# Notes on a Helical Minibinder for an HTH cro/C1-Type Domain

The target was an HTH cro/C1-type domain-containing protein, a member of a fold family best known for binding DNA. The binder was a 78-residue minibinder.

Target sequence: MEDINIRIAQQVREIRLARGYTLDILASRCQVSRSAISLIERGEASPTAVVLEKLANGLGVPLTQLFDSPQNTQSPQPMVRRTQQAEWKDPETRYIRRQVSPPNWKSPFQIVEIEFPAQSRVTYETSTNSKVVLQQIWVIEGQIDIQLGENFYALQEGDCLAMQLDQPIIYSNPSSKAARYILVVCNELVSILKESS

Starting binder sequence: SPMTEAQIEYFLRIAEYFAEQFESEEEREAFREAVKAGDEEAVEALLEEAGIEEKVEADDMEFFMRKLRKFTASLRQR

Modelled complex:
């Protein structure tokens, strides 16, 4: 049985080396200590969602890329069974992230399902890159509050929010029941371009 | 089972991290050619001769060598 933390470990090291970064360079880029990155890359740590987001920002990739691995030796398939979709649980909030999209399938986007516990919150910091993650969130069950920079959105069952992850973002479920929602995430970072029409 | 083009691209980017540790362009090109050819013995000899293992993290070297073995096996598939 493949340990999801080992998969994440390999993906972080792989991307870091492909970017030409030493541990020290990555540490400075993402404000995660060199020793913490080393432990994560050896599969000896269980990083939180916040730490993984910092690593993704420092590596210049969307968070979803840390949960997928191009090193899978199986041929890519366009279909993946529900029981074969990898799940990851945040050690701090216990939220569950499930990679819905087929692994290693070339696509401009990924689909992720989140189960976000009652009375929980996660705060992500702003990216310093000129390229941003584009994503949409679609609430299937329960509610989730989203603070995106200075804008607040209370999402109920059925609601959808499109967002650019270029501002601090807070996910919060203040209710007594878990929320379940779908993320559609752009696979590549997108440049924010201002052009005159 | 063969590596995808994306897996090959990532592997070659990782190899470039190690290629940049060599002091001369001649050494870097020899290393790149040995890697692309899947010549594990040549790659190991080049790394040892130039002392690259002392210039990088041991865990990164082990990771690279494991990836190299997967790459060369992929080249030999029928």

## The site and the starting interface

The target's site combined a helical face with a nearby loop. The helical face offered a small greasy patch (L17, A18, L23) ringed by charge: arginines R13, R16, R19, R34 and R42, and acids E14 and E41. The loop, S69 to Q74, was mostly polar.

Two binder helices covered the face. On helix 1, Y10, I14 and Y17 lay against target residues E14, L17, A18 and G20, while Q7 touched Q71 and R13 sat near the target's R19, a like charge. On helix 4, D60 formed salt bridges with R13 and R16, D59 paired with R42, K67 paired with E14, and F63 rested on R13, E14 and L17. Between the helices, the binder's E57 bridged to R34 and touched L23.

Each variant below was built from the best design so far, called the baseline. Structures and effects alike were computed, not measured: every effect rests on an interface score from a structure prediction model.

## D60→S, F63→L, K67→R

All three mutations fell on helix 4. D60 held the target's R13 and R16 by salt bridges, F63 covered R13, E14 and L17, and K67 paired with E14.

The D60→S, F63→L, K67→R substitution was predicted to reduce affinity for the target greatly, so the starting design remained the baseline. The model could no longer place the binder with confidence. One likely reason is that serine has no charge to offer two arginines, though the mutations were not separated.

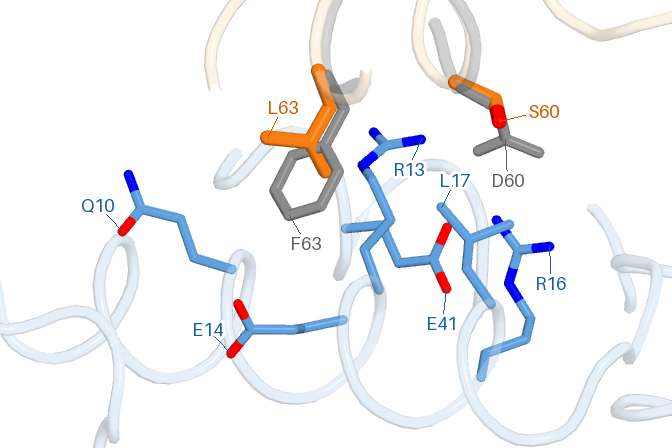
Close-up of D60→S and F63→L, old side chains gray and new ones orange, with target residues Q10, R13, E14, R16, L17 and E41 in blue; the variant is laid onto the earlier design's pose. Each close-up shows one of several predicted models, with close polar atoms joined by dashes; the discussion ignores those that don't recur across predictions.

## I14→M, K70→Y

I14, on helix 1, rested on the target's L17 and A18. K70, near the end of helix 4, had no lasting contact with the target.

Relative to the baseline, I14→M with K70→Y was predicted to strengthen the association with the target, and this variant became the new baseline. M14 now lay against E14 and L17, and Y70 formed a hydrogen bond with N72. Elsewhere, F63 gained Q10 but lost L17, and Q7 left Q71. The new bond from Y70 may have helped, but the pair was tested together.

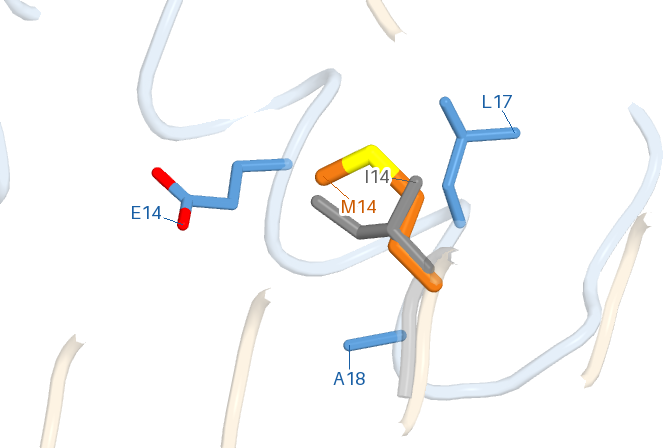
Close-up of I14→M, with target residues E14, L17 and A18.

## F63→M, K67→R

In the new baseline, F63 sat against the target's Q10, R13 and E14. K67 made only slight contact with E14 and P70.

The F63→M, K67→R variant, set against the baseline, was predicted to be a much weaker binder of the target, and it was dropped. No reliable placement came back. Methionine is greasy but not aromatic, so the loss of the ring may have mattered; K67→R kept its positive charge.

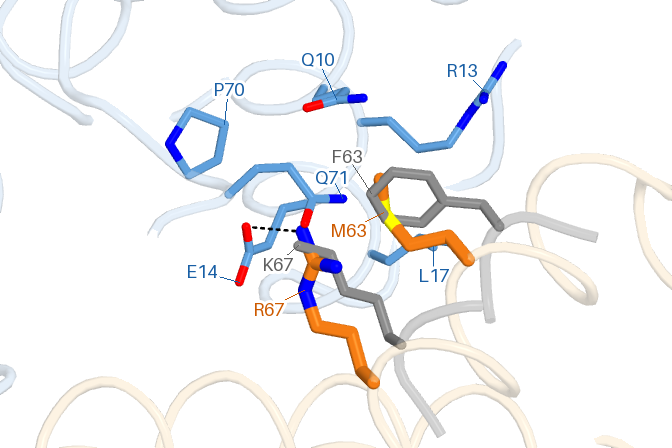
Close-up of F63→M and K67→R, with target residues Q10, R13, E14, L17, P70 and Q71.

## Q7→Y, Y10→E, D60→E

The side chain of Q7 hydrogen-bonded to the backbone of the target's P70 and touched that residue. Y10 lay on E14, I15 and A18 and hydrogen-bonded to Q65. D60 still bridged to R13 and R16, with the target's acidic E41 close by.

Entry — Q7→Y, Y10→E, D60→E, binder against the target: a predicted regression from the baseline, and a large one. The baseline stood, and the variant's pose was uncertain. D60→E preserved the negative charge, so charge loss there cannot be the explanation. Y10→E, however, set an acid where the tyrosine had faced the target's own E14, a plausible source of repulsion.

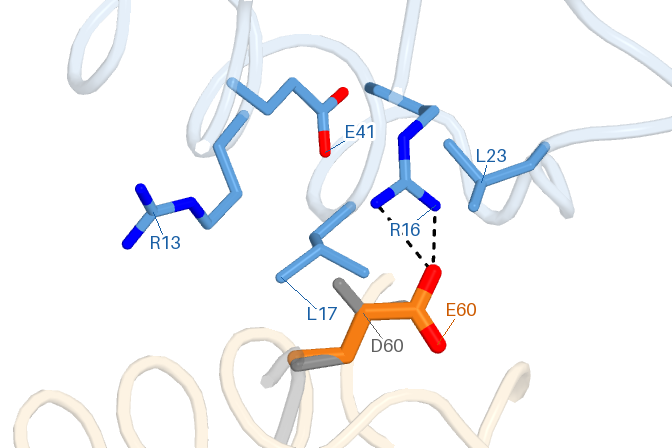
Close-up of D60→E, with target residues R13, R16, L17, L23 and E41.

## R13→G, D60→G

The binder's R13 lay on the target's A18, near the like-charged R19. D60 kept its two salt bridges and its contact with L17.

The R13→G, D60→G substitution was predicted to reduce affinity for the target severely, and the baseline was kept. The model lost confidence in how the binder sat. Glycine has no side chain, so both positions gave up whatever they contributed; the missing acid at 60 is the likelier problem, but this variant could not prove it.

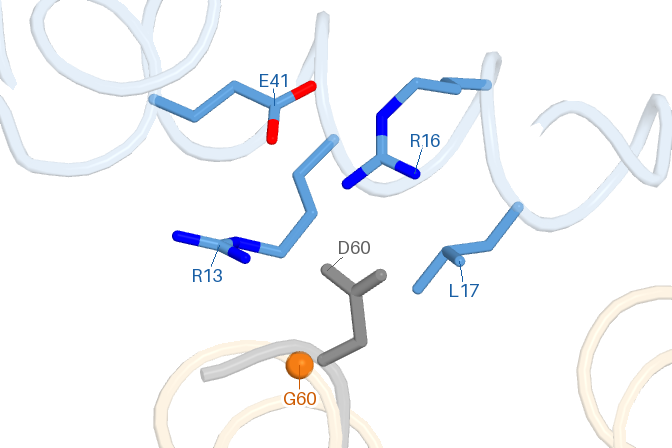
Close-up of D60→G, with target residues R13, R16, L17 and E41; the variant is laid onto the earlier design's pose.

## Q7→M, M14→F

Q7 hydrogen-bonded through its side chain to the backbone of the target's P70. M14 rested on E14 and L17.

Relative to the baseline, Q7→M with M14→F was predicted to weaken the association with the target by a wide margin, and it was not carried forward. The interface could not be modelled dependably. Methionine cannot replace glutamine's hydrogen bond, which may account for part of the loss; the bulkier ring at 14 is another candidate.

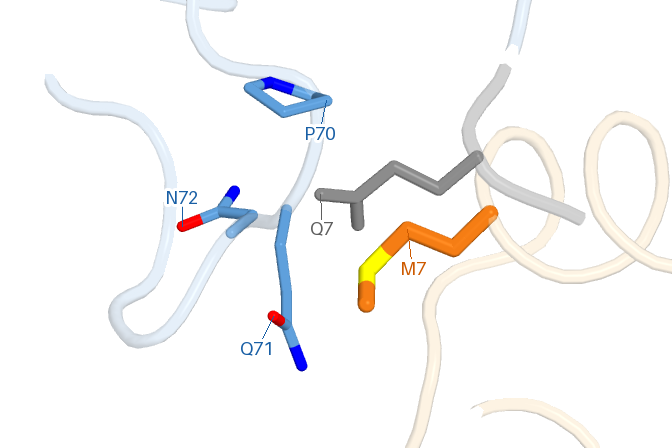
Close-up of Q7→M, with target residues P70, Q71 and N72.

## Q7→L, M14→N, D59→W

Q7 and M14 had the same roles as before. D59 made only marginal contact with the target's R13 and R42.

The Q7→L, M14→N, D59→W variant, set against the baseline, was predicted to be a far weaker binder of the target, leaving the baseline unchanged. Its placement was not trustworthy. The mutations swapped polar for greasy at 7 and greasy for polar at 14, a likely mismatch at both, while D59→W removed an acid near two arginines.

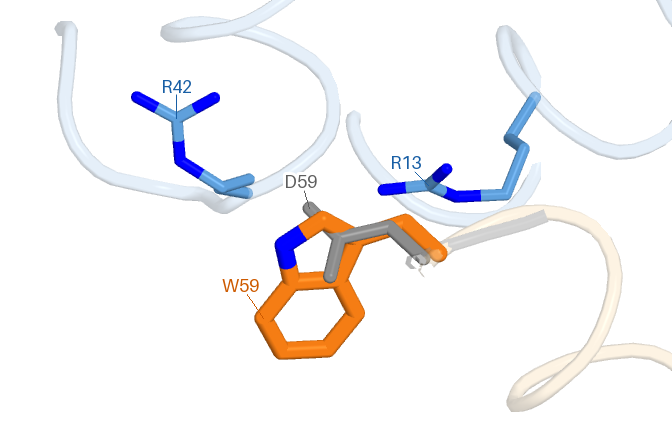
Close-up of D59→W, with target residues R13 and R42; the variant is laid onto the earlier design's pose.

## S1→Y, Y17→F, T72→I

S1, in the loop at the binder's start, hydrogen-bonded to the backbone of the target's T73. Y17, on helix 1, lay against L17 and G20. T72, on helix 4, had no steady contact.

Entry — S1→Y, Y17→F, T72→I, binder against the target: a predicted improvement on the baseline, which this variant replaced. Y1 now covered N72, Q74 and S75, and F17 kept L17 and G20 while adding T22. I72 still touched nothing steadily. P2 gained a hydrogen bond from its own backbone to N72, and K67 gained one to the backbone of P70. The larger tyrosine at position 1 probably gave the target's loop more surface to meet, though credit cannot be divided among the three.

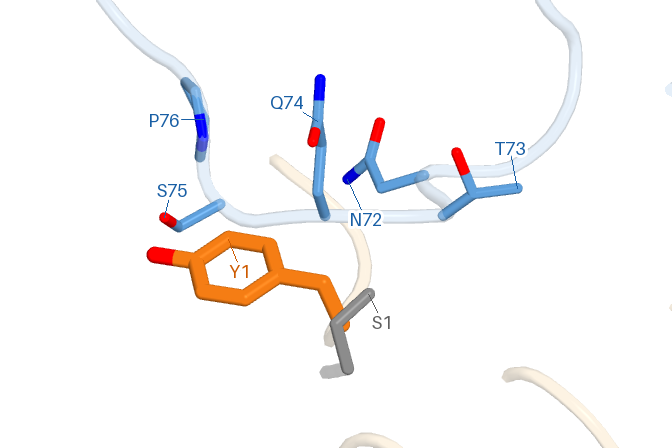
Close-up of S1→Y, with target residues N72, T73, Q74, S75 and P76.

## M3→S, D60→I

M3 grazed the target's N72. D60 bridged to R13 and R16 and touched L17.

The M3→S, D60→I substitution was predicted to reduce affinity for the target greatly, and the baseline held. Here the model set the binder in a different pose, with I60 against T48, A49 and F67, and S3 without steady contact. Isoleucine is greasy and uncharged, so it probably suited the arginine pair poorly.

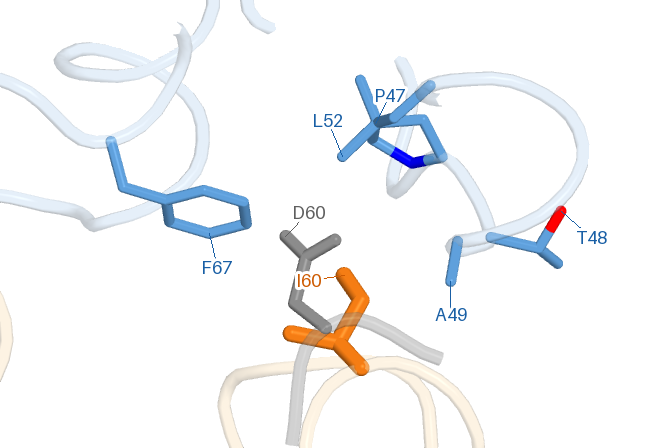
Close-up of D60→I, with target residues P47, T48, A49, L52 and F67; the old binder is laid onto the new pose.

## Q7→M, E57→Q, D59→I

In the current baseline, Q7 hydrogen-bonded to the target's N72. E57 formed a salt bridge with R34 and touched L23, while D59 stayed at the margin of R13 and R42.

Relative to the baseline, Q7→M, E57→Q, D59→I was predicted to weaken the association with the target strongly, so nothing was carried forward. The binder's position became unclear. Two acids disappeared from a region rich in arginine, a probable cost, alongside the lost polar group at 7.

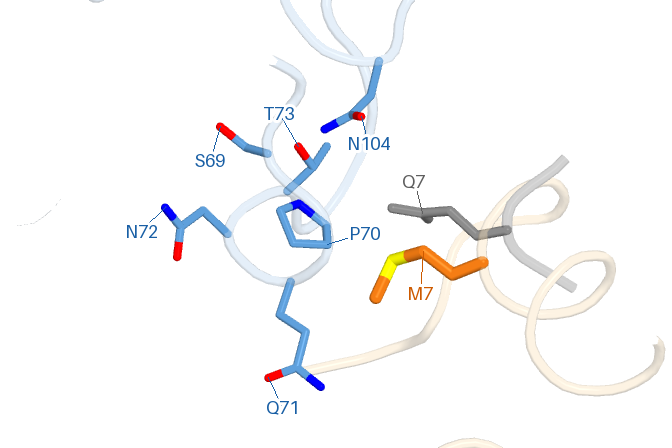
Close-up of Q7→M, with target residues S69, P70, Q71, N72, T73 and N104.

## Q7→N, F63→Q, Y70→Q

Q7 bonded to the target's N72. F63 covered Q10, R13 and E14. Y70 lay on Q71 and hydrogen-bonded to the backbone of N72.

The Q7→N, F63→Q, Y70→Q variant, set against the baseline, was predicted to be a much weaker binder of the target, and the baseline remained in place. No firm pose emerged. Two aromatic rings were exchanged for smaller polar groups, which probably removed much of the contact surface on helix 4.

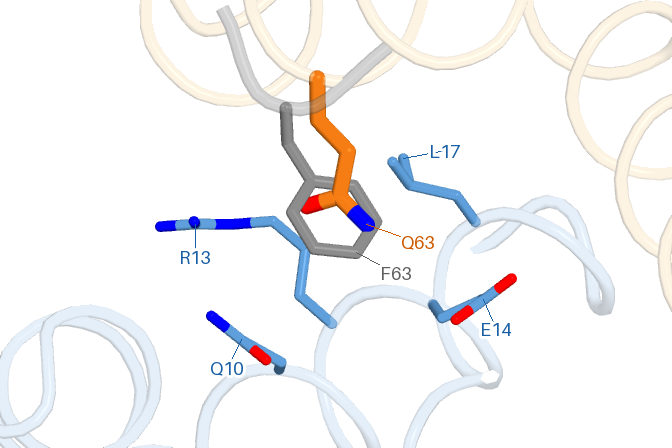
Close-up of F63→Q, with target residues Q10, R13, E14 and L17.

## R13→E, D59→Y, D60→F

R13 lay on the target's A18, close to R19. D59 was marginal, and D60 held R13 and R16.

Entry — R13→E, D59→Y, D60→F, binder against the target: a large predicted regression from the baseline, which was retained. The modelled complex was too uncertain to read. R13→E might have been expected to ease the like-charge contact with R19, but any such gain was not enough. Losing the acid at 60 is a reasonable suspect.

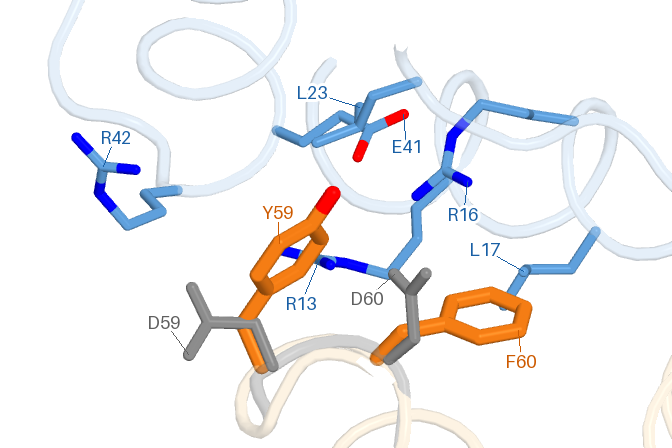
Close-up of D60→F and D59→Y, with target residues R13, R16, L17, L23, E41 and R42; the variant is laid onto the earlier design's pose.

## D60→N, F63→V, K67→N

D60 and F63 had their usual partners. K67 now formed a salt bridge with the target's E14 and a hydrogen bond to the backbone of P70.

The D60→N, F63→V, K67→N substitution was predicted to reduce affinity for the target heavily, and it was set aside. The model gave no settled arrangement. Asparagine is polar but uncharged, so neither D60 nor K67 could keep its salt bridge, a likely loss.

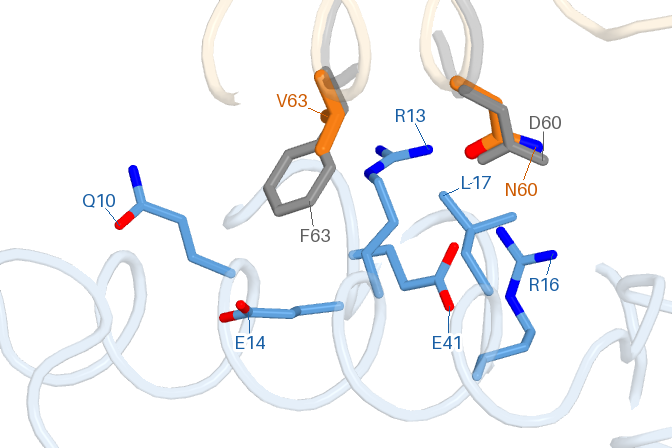
Close-up of D60→N and F63→V, with target residues Q10, R13, E14, R16, L17 and E41; the variant is laid onto the earlier design's pose.

## P2→L, R13→G

P2 used its backbone to hydrogen-bond to the target's N72. R13 lay on A18 near R19.

Relative to the baseline, P2→L with R13→G was predicted to weaken the association with the target, a plain loss, and the baseline stayed. L2 only brushed S75, and G13 made faint contact with L17 and A18. Glycine's missing side chain probably explains the thinner contact at 13; which mutation cost more is unknown.

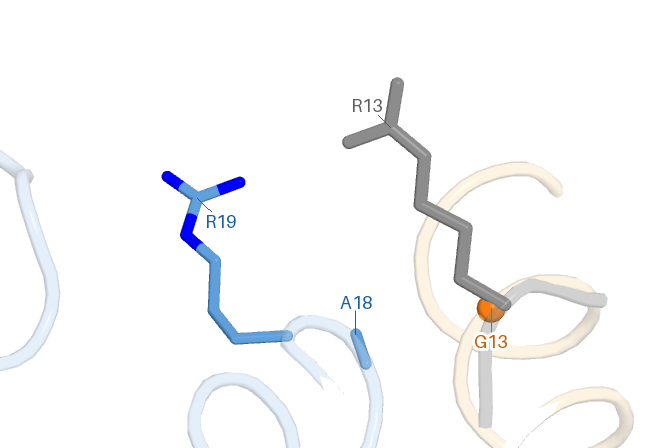
Close-up of R13→G, with target residues A18 and R19.

## F17→Y, F63→Y, K67→L

F17 lay on the target's L17, G20 and T22. F63 covered Q10, R13 and E14, and K67 paired with E14 and bonded to the backbone of P70.

The F17→Y, F63→Y, K67→L variant, set against the baseline, was predicted to be a far weaker binder of the target, so the baseline was unchanged. Its pose could not be trusted. Both tyrosines stayed aromatic, which makes K67→L, with its lost positive charge opposite E14, the more likely source of trouble.

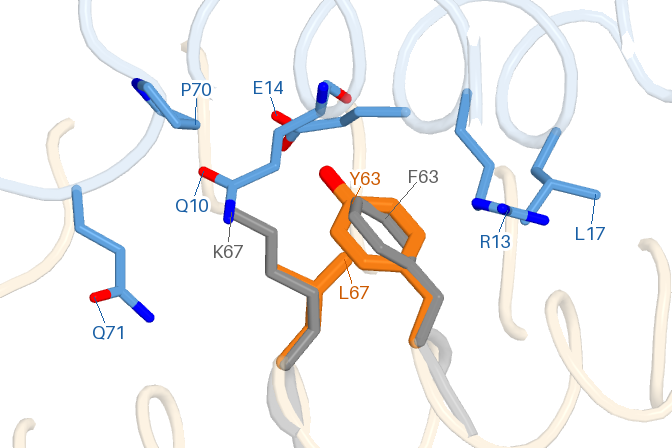
Close-up of F63→Y and K67→L, with target residues Q10, R13, E14, L17, P70 and Q71; the variant is laid onto the earlier design's pose.

## Q7→N, F63→N

Q7 hydrogen-bonded to the target's N72, and F63 sat on Q10, R13 and E14.

Entry — Q7→N, F63→N, binder against the target: a predicted regression from the baseline, again large, with the baseline kept. The binder had no dependable placement. Asparagine is much smaller than phenylalanine and not aromatic, so the loss at 63 probably weighed more than the milder change at 7.

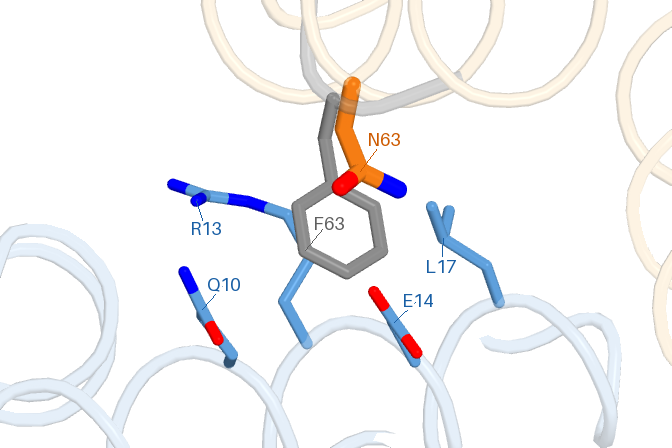
Close-up of F63→N, with target residues Q10, R13, E14 and L17.

## M3→L, M14→I, D59→E

M3 grazed the target's N72, M14 rested on E14 and L17, and D59 was marginal to R13 and R42.

The M3→L, M14→I, D59→E substitution was predicted to reduce affinity for the target, a plain rather than large loss, and the baseline was kept. Several contacts grew: I14 reached A18 as well as E14 and L17, E59 lay on R42, F63 met L17, and Y70 touched N72. L3 had no steady contact, however, P2 and Q7 lost their hydrogen bonds to N72, and Y10 lost I15. Those two missing bonds may explain the result.

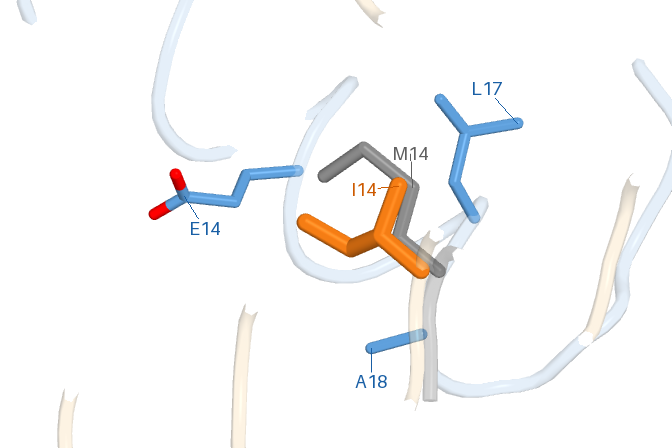
Close-up of M14→I, with target residues E14, L17 and A18.

## Y10→H, E57→K, D60→N

Y10 lay on the target's E14, I15 and A18 and bonded to Q65. E57 bridged to R34, and D60 to R13 and R16.

Relative to the baseline, Y10→H, E57→K, D60→N was predicted to weaken the association with the target greatly, and the baseline survived. No confident arrangement was found. E57→K placed a positive charge where an acid had met R34, so repulsion is a likely contributor.

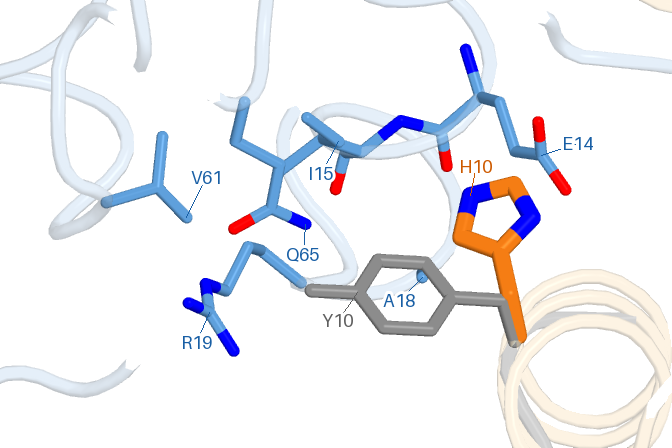
Close-up of Y10→H, with target residues E14, I15, A18, R19, V61 and Q65; the variant is laid onto the earlier design's pose.

## The final design

The overall best was the S1→Y, Y17→F, T72→I variant, which also carried I14→M and K70→Y. It was predicted to bind better than the starting design, through a confidently modelled interface.

Final binder sequence: YPMTEAQIEYFLRMAEFFAEQFESEEEREAFREAVKAGDEEAVEALLEEAGIEEKVEADDMEFFMRKLRYFIASLRQR

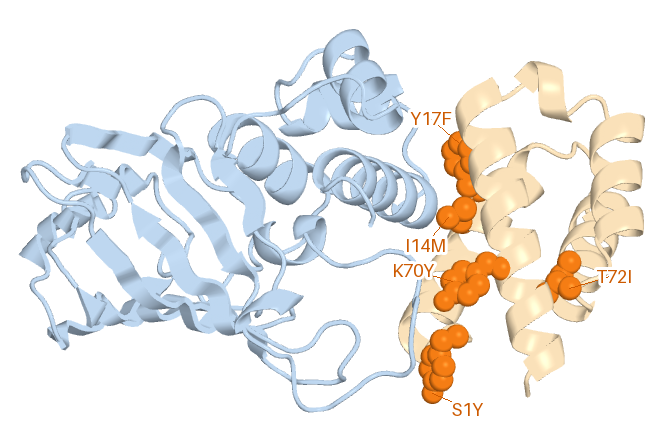
The whole final complex, target pale blue and binder pale orange, with the side chains that differ from the start shown as orange spheres.

## What this target wants from a binder

No mutation was tested alone, so these lessons are what the predictions favor, not proven rules.

The predictions favor an acid at 60, facing the target's R13 and R16. Every variant that changed D60 fell far behind, whether the replacement was small, greasy, aromatic or polar. Even glutamate failed, though in company with two other mutations. Keeping E57 opposite R34 looks wise for the same reason of charge.

At 63, they favor phenylalanine against Q10, R13 and E14. Smaller, greasy and polar replacements all came with large losses, as did tyrosine, though always beside other changes. At 67, lysine suits E14 and the backbone of P70. Arginine was never tried without a change at F63, so it remains unresolved.

On helix 1, Y10 and an aromatic residue at 17 serve the greasy patch and its edge. Methionine at 14 was part of an improvement, and no replacement for it did better. Q7 is best left as a polar partner for the target's loop, where tyrosines at 1 and 70 also arrived with predicted gains. R13 sits uneasily near the target's R19, yet neither glycine nor glutamate came with a gain.

Above all, avoid stripping acids from the arginine-rich face, placing positive charge against R34, or trading the aromatic residue at 63 for something small or polar.